Client: My target is SdhE, an FAD assembly factor from Alphaproteobacteria: MTGNNPQVETEEPIENWRKRLTFRAWHRGTREMDLLMGSFAEKYIGGFDRTDLAFFEEILMNNDPDVYDWISGRKEPSAEISSKVLDLLLAHRFVEGGK

My starting nanobody is: QVQLVESGGGSVQAGGSLRLSCAASGNIRSFHAVGWFRQAPGKEREGVAALFLLLLITYYADSVKGRFTVSLDNAKNTVYLQMNSLKPEDTALYYCAATDELIDADEIIEEDYDYWGQGTQVTVSA

Predicted complex (target, then binder):
């Protein structure tokens, strides 16, 4: 029993995971992807459980050109990336004014 | 292949207005960005204005801010450049250009654009 070594045996606290993914969403590297992904995270991430966060993290690990192609409808996502979180992202609409 | 065709160029006196059109043969919304560039005689081609089509964000070179406006007419599959308060230094060959690659909306860089029109001449007399 090793309750004093959390990085080996404990999961990241969910709020730290939410903050880390929200930061990743806002820092995609182009203004449009920052705004779209960041506003998505701001809207939905507080309601994500750990399963949802894992799906969102997987999406964020893809290159922005691929994610852009999915959002714009130019390509269909593969079965491996499909999830309820991706469905929410594909339906997400950025609202002018920072939202 | 999608083709871009500019129109609306011509001669105008300083202070006047012109509207340039960039018509696409295919779906213009399939591009990530449509940009306007210009080249004056003896000078390098420079970016003027761009429309980034994911979020419909616009960007303008400092030299044209407040005078030029880029817009999209979805029904006509056409991007416009409205040029007001024209100056002699706006005299140039104006090109419409597009890319289907994701690029940053905070800049207008010629090398980012893969599809180009033939250009339309704008001449502004003093």
């Amino acid at each position: 029993m090793t309750g004093n070594n959390p990085q080996v045996e404990t999961e990241e606290p969910i709020e730290n995971w939410r903050k880390r993914l929200t930061f990743r969403a806002w820092h995609r590297g182009t203004r449009e992807m920052d705004l779209l992904m960041g506003s998505f995270a701001e809207k939905y991430i507080g309601g994500f459980d750990r399963t949802d966060l894992a799906f969102f993290e997987e999406i964020l690990m893809n290159n922005d050109p691929d994610v852009y192609d999915w959002i714009s409808g130019r390509k269909e996502p593969s079965a491996e990336i499909s999830s309820k979180v991706l469905d929410l992202l594909l339906a997400h609409r950025f609202v002018e004014g920072g939202k | 292949q999608v083709q871009l065709v500019e129109s609306g160029g011509g001669s105008v006196q300083a202070g006047g207005s012109l509207r340039l059109s960039c018509a696409a043969s295919g779906n213009i919304r399939s591009f990530h960005a449509v940009g306007w560039f210009r080249q004056a005689p003896g000078k390098e081609r420079e970016g003027v204005a761009a429309l980034f089509l994911l979020l419909l964000i616009t960007y303008y070179a400092d030299s044209v801010k407040g005078r030029f406006t880029v817009s999209l007419d979805n029904a006509k599959n056409t991007v416009y450049l409205q040029m007001n308060s024209l100056k002699p230094e706006d005299t140039a060959l104006y090109y419409c250009a597009a890319t289907d690659e994701l690029i940053d909306a905070d800049e207008i860089i010629e090398e980012d654009y893969d599809y180009w029109g033939q250009g339309t001449q704008v001449t502004v007399s003093a």

Where do they meet?

Consultant: Numbering each chain sequentially, the nanobody's three CDR loops face a largely helical target patch around Arg31, Glu32, Met33 and Tyr68. All structures and effects here are model predictions, untested by experiment.

Client: Gain, loss or no change from His32 to Val with Phe52 to Leu?

Consultant: A predicted gain, making this the working design. In CDR1, Val32 gives up histidine's hydrogen bond to target Glu32 but stays against Tyr68. In CDR2, Leu52 packs on Glu32, which phenylalanine only grazed. Binder Ser30 gains a backbone hydrogen bond to target Arg74, while binder Asp106 loses its salt bridge to Arg31.

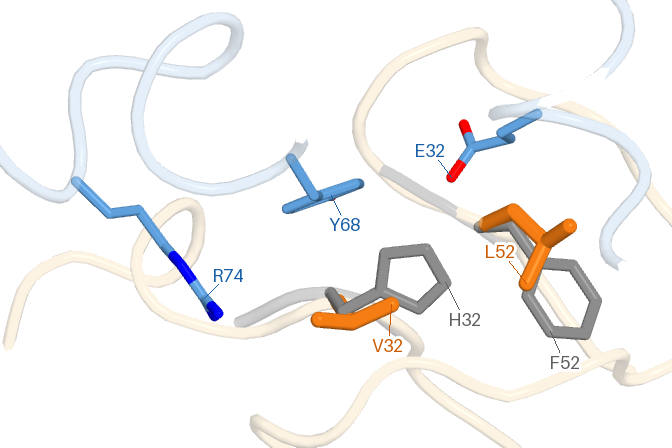
His32 to Val and Phe52 to Leu near target Glu32, Tyr68 and Arg74, with old side chains gray, new ones orange and target residues blue. Only one of the repeated predictions is pictured each time, with dashes for its possible hydrogen bonds; the description keeps to bonds found in a majority of the models.

Client: How does binding shift, if at all, with Val32 to His and Ile57 to Thr?

Consultant: Sharply downward, with no reliable pose predicted. Val32 lay against target Tyr68, and CDR2's Ile57 brushed Arg31, Glu32 and Leu35. Both replacements are more polar, and either could be responsible.

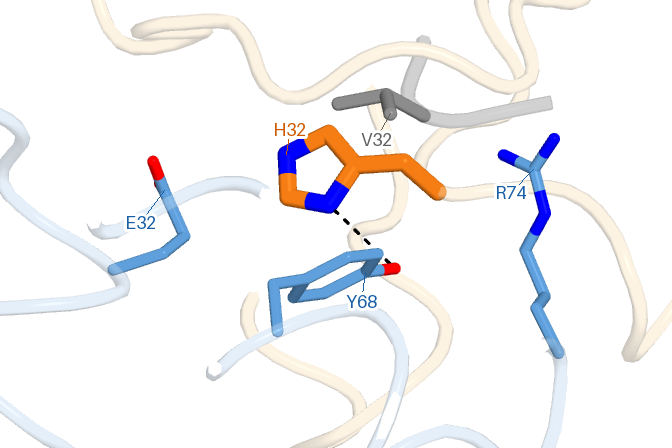
Val32 to His near target Glu32, Tyr68 and Arg74.

Client: Would I regret ordering Leu54 to Arg with Asp104 to Asn?

Consultant: Probably; predicted binding is far worse, and the pose uncertain. CDR2's Leu54 sat against target Leu36, Tyr68 and Ser72, and CDR3's Asp104 against Thr30. Leucine's fairly nonpolar surroundings may suit a charge poorly.

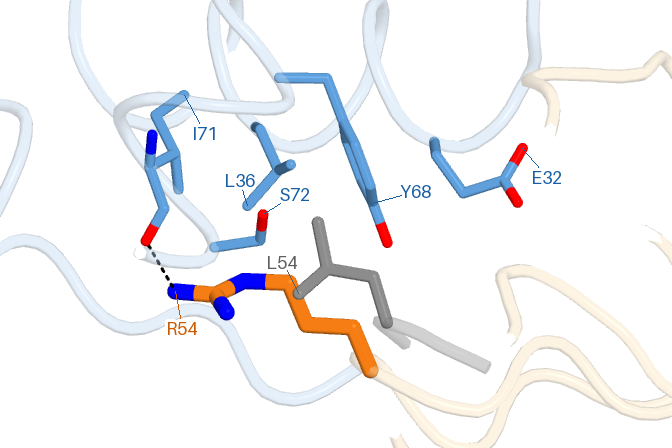
Leu54 to Arg near target Leu36, Tyr68 and Ser72.

Client: Which way do Leu54 to Val, Ile57 to Asn and Tyr59 to Phe push binding?

Consultant: Steeply downward in the model, which finds no convincing pose. Valine may be too short for leucine's place by target Tyr68, but the other two CDR2 substitutions also alter light contacts with Arg31.

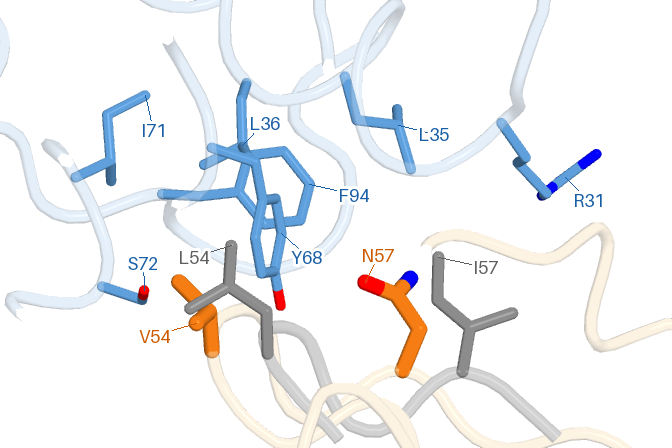
Leu54 to Val and Ile57 to Asn near target Arg31, Leu35 and Tyr68.

Client: Are Leu56 to Gly, Ile57 to Leu and Leu102 to Phe bad news?

Consultant: No, good news: predicted binding improves, and all three join the working design. Leu57 settles against target Arg31, Glu32, Leu35 and Glu96, where isoleucine made only glancing contact. CDR3's Phe102 loses Thr30 but keeps Met33, Asp64, Pro65 and Tyr68, a plausible seat for a ring. Gly56 drops a faint contact with Glu32.

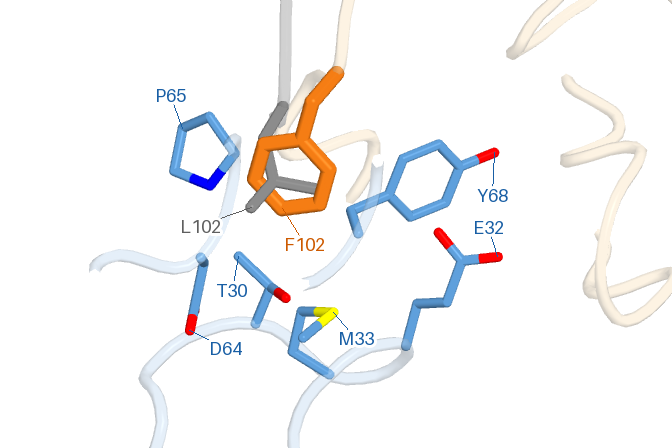
Leu102 to Phe near target Met33, Asp64, Pro65 and Tyr68.

Client: Suppose I introduce Leu52 to Phe. What happens?

Consultant: Binding would probably weaken greatly. Both side chains rest on target Glu32, while binder Leu57 loses Glu96 and Leu55 regains Leu35. Those shifts hardly explain so large a drop, though the ring may crowd CDR2.

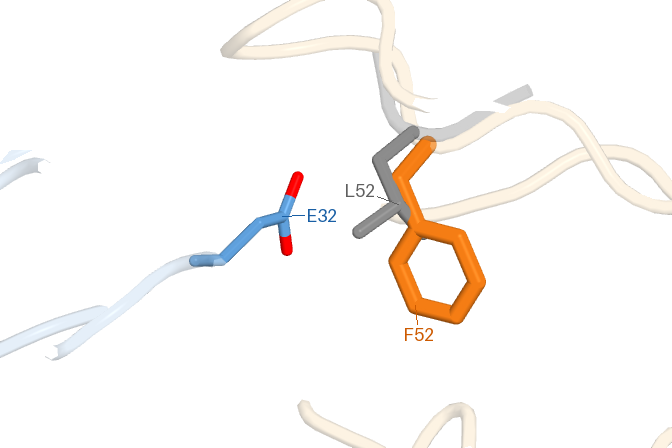
Leu52 to Phe beside target Glu32.

Client: Gain, loss or no change from Leu54 to Met, Phe102 to Tyr and Asp106 to Gln?

Consultant: A large predicted loss. Met54 reaches beyond target Tyr68 to Leu36, Ile71 and Ser72, Tyr102 adds a hydrogen bond to Thr30, and CDR3's Gln106 now brushes Arg31. These added contacts leave the loss unexplained.

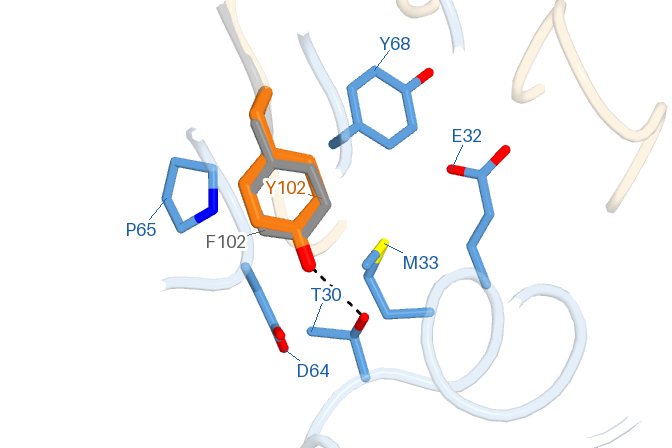
Phe102 to Tyr near target Thr30, Met33, Pro65 and Tyr68.

Client: Can you tell me how binding shifts with Ala33 to Ser, Ala105 to Ser and Ile109 to Glu?

Consultant: Upward, by prediction, so the working design takes all three. Position 33 in CDR1 and 109 in CDR3 still make no lasting contact, and Ser105 just grazes target Thr30. The benefit may be indirect: binder Asp104 leaves Thr30, while Asp106 now packs on Thr30 and Arg31 and hydrogen-bonds to Arg31's backbone.

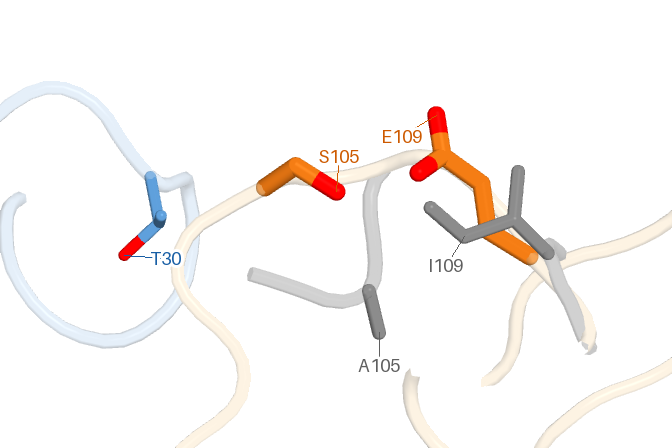
Ala105 to Ser and Ile109 to Glu, with target Thr30 and the old binder overlaid on the new pose.

Client: Is Leu54 to Ala with Asp104 to Gly and Ser105 to Thr an order I'd regret?

Consultant: Probably; expected binding falls steeply, with no dependable pose. Alanine would leave little to press on target Tyr68 and Ser72. Glycine removes a like charge near target Asp64 but may loosen CDR3, next to where Ser105 grazed Thr30.

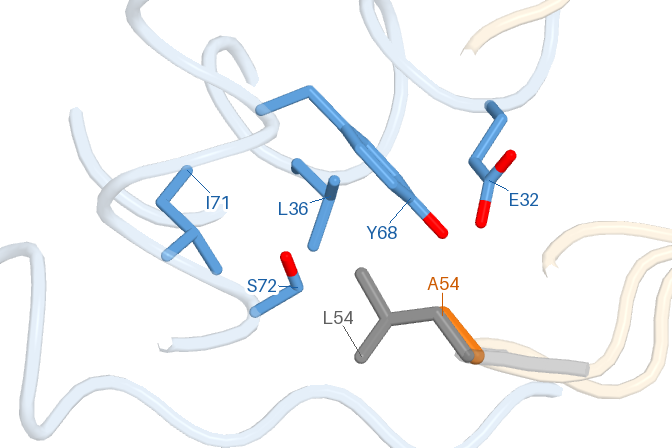
Leu54 to Ala near target Tyr68 and Ser72.

Client: In which direction do Asp104 to Gln and Asp106 to Glu push binding?

Consultant: Downward, in the prediction. Gln104 removes the like charge by target Asp64 but makes only faint contacts. Glu106 keeps Thr30 and the hydrogen bond to Arg31's backbone, yet no longer packs on Arg31, so the shorter aspartate may fit better.

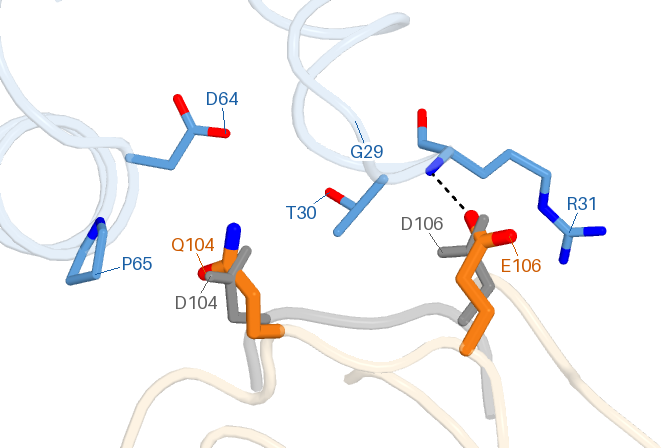
Asp104 to Gln and Asp106 to Glu near target Thr30, Arg31 and Asp64.

Client: Is Leu54 to Ile with Asp104 to His bad news?

Consultant: Yes, predicted binding weakens. Ile54 touches target Tyr68 and Ser72 just as leucine did, and His104 trades the like charge near Asp64 for contact with Pro65. Isoleucine's branching next to the backbone might matter, but the contacts offer no explanation.

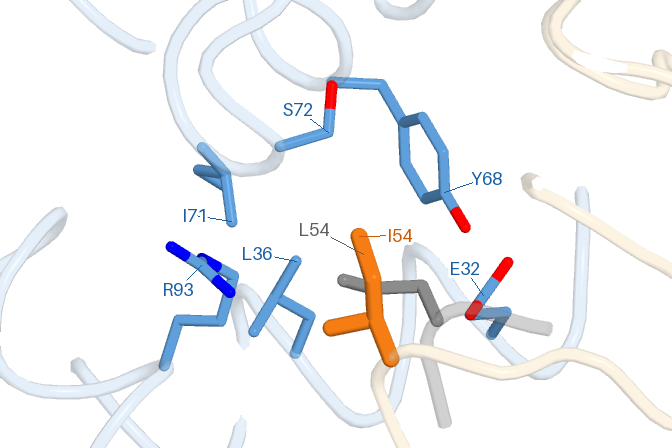
Leu54 to Ile near target Tyr68 and Ser72.

Client: Suppose Val32 to Tyr and Tyr59 to Asp go in. What then?

Consultant: Binding would likely weaken. Tyr32 keeps target Tyr68 and hydrogen-bonds to Glu32, but loses valine's contact with Arg74. Asp59 gives up light contacts with Arg31 and Glu32, and binder Leu54 slips off Ser72. The new bond apparently cannot compensate.

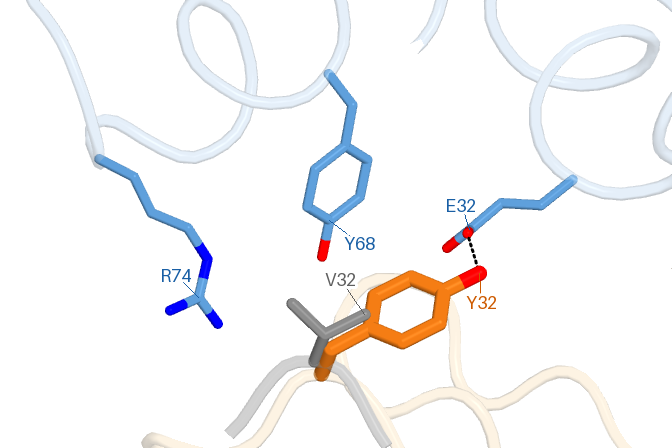
Val32 to Tyr near target Glu32, Tyr68 and Arg74.

Client: Gain, loss or no change from Leu55 to Thr?

Consultant: A predicted gain, carried into the working design. This CDR2 position keeps its packing on target Glu32, Leu36 and Phe94, adding a hydrogen bond to Glu32 and a backbone-to-backbone one with Glu96. Threonine's methyl and hydroxyl seem to suit a spot that is part greasy, part charged.

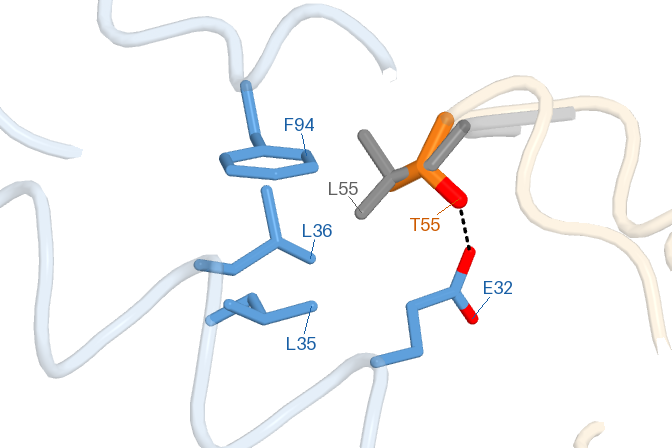
Leu55 to Thr near target Glu32, Leu36 and Phe94.

Client: How does binding shift with Leu57 to Lys, Ser105 to Ala and Asp106 to Gln?

Consultant: Far downward in the model, with no trustworthy pose. Lysine could favor target Glu32 and Glu96, but leucine's site also includes positive Arg31 and nonpolar Leu35. The CDR3 substitutions may simultaneously disturb the hold on Thr30 and Arg31.

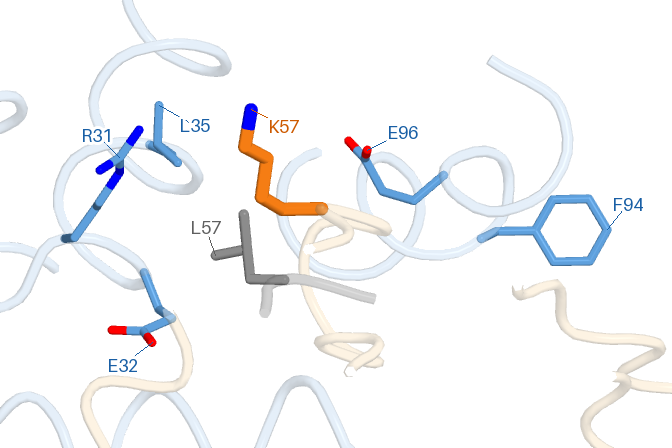
Leu57 to Lys near target Arg31, Glu32, Leu35 and Glu96.

Client: Would I regret Ser30 to Asp, Leu57 to Phe and Tyr59 to Trp?

Consultant: Probably; predicted binding is much worse. CDR1's Asp30 keeps the backbone bond to target Arg74, though binder Phe31 loses its own. Phe57 adds target Phe94 as binder Thr55 loses it, and Trp59 leaves Arg31. The larger rings may crowd CDR2.

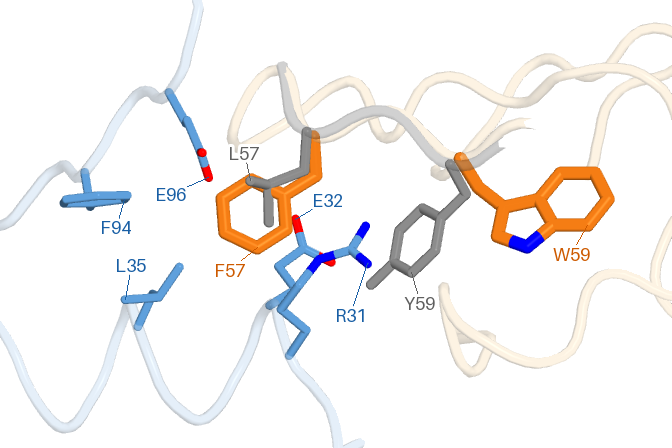
Leu57 to Phe and Tyr59 to Trp near target Arg31, Leu35 and Phe94.

Client: Which way do Phe102 to Asn, Asp104 to Ile and Asp106 to Glu push binding?

Consultant: Strongly downward, as modelled. Small, polar Asn102 loses the ring's whole seat on target Met33, Asp64, Pro65 and Tyr68. Position 104 still only skims Thr30, and Glu106 loses the hydrogen bond to Arg31's backbone. Both of CDR3's footholds appear to give way.

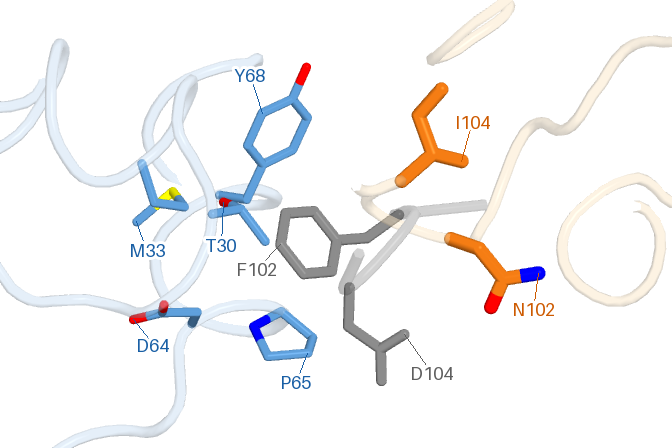
Phe102 to Asn and Asp104 to Ile near target Thr30, Met33, Pro65 and Tyr68.

Client: Are Ser30 to Asp, Leu54 to Phe and Asp104 to His bad news?

Consultant: Neither good nor bad; predicted binding is about level, so the working design stays. Asp30 preserves the backbone bond to target Arg74. Phe54 spreads from Tyr68 and Ser72 onto Leu36, Ile71 and Arg93, and His104 meets Pro65, but binder Thr55 loses Phe94. Gains and losses may cancel.

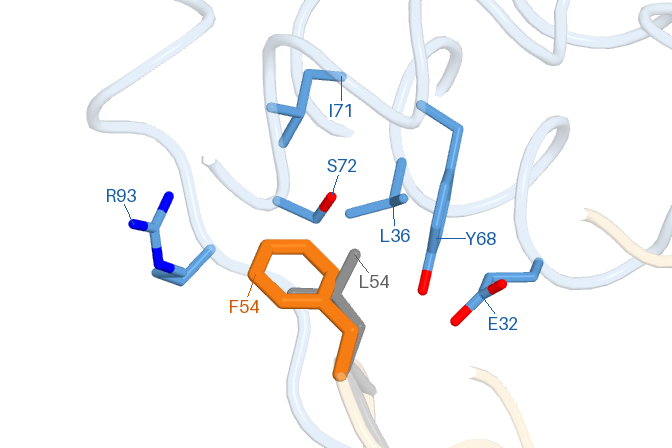
Leu54 to Phe near target Leu36, Tyr68, Ile71, Ser72 and Arg93.

Client: Which design comes out best?

Consultant: The Leu55 to Thr variant, predicted to bind far better than the start, with a confidently modelled interface: QVQLVESGGGSVQAGGSLRLSCAASGNIRSFVSVGWFRQAPGKEREGVAALLLLTGLTYYADSVKGRFTVSLDNAKNTVYLQMNSLKPEDTALYYCAATDEFIDSDEIEEEDYDYWGQGTQVTVSA

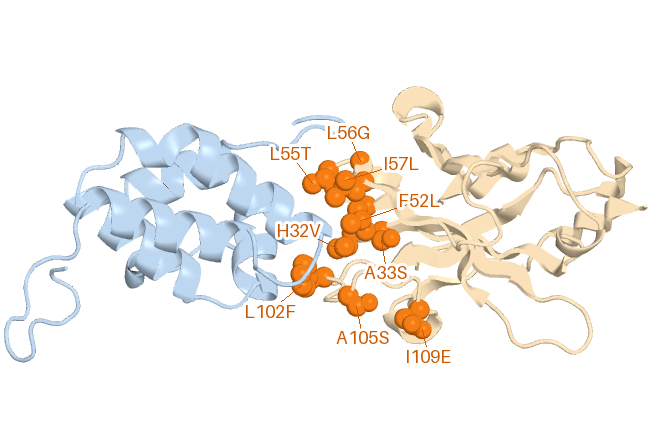
The final complex, with target pale blue, binder pale orange and side chains differing from the start as orange spheres.

Client: What does this target want from a binder?

Consultant: The predictions favor nonpolar side chains around target Tyr68: Val32, Leu54 and Phe102, with phenylalanine possibly tolerated at 54. Around target Glu32, they favor Leu52, Leu57 and a small hydrogen-bonding Thr55. Binder Asp106 and Tyr59 hold target Arg31, while the backbone at binder positions 30 and 31 bonds to Arg74.

They argue against phenylalanine at 52 and, less certainly, against short or charged residues at 54, polar ones at 57 and 102, and longer ones at 106. Only the preferences at 52 and 55 rest on single substitutions. Extra contacts alone do not assure better predicted binding.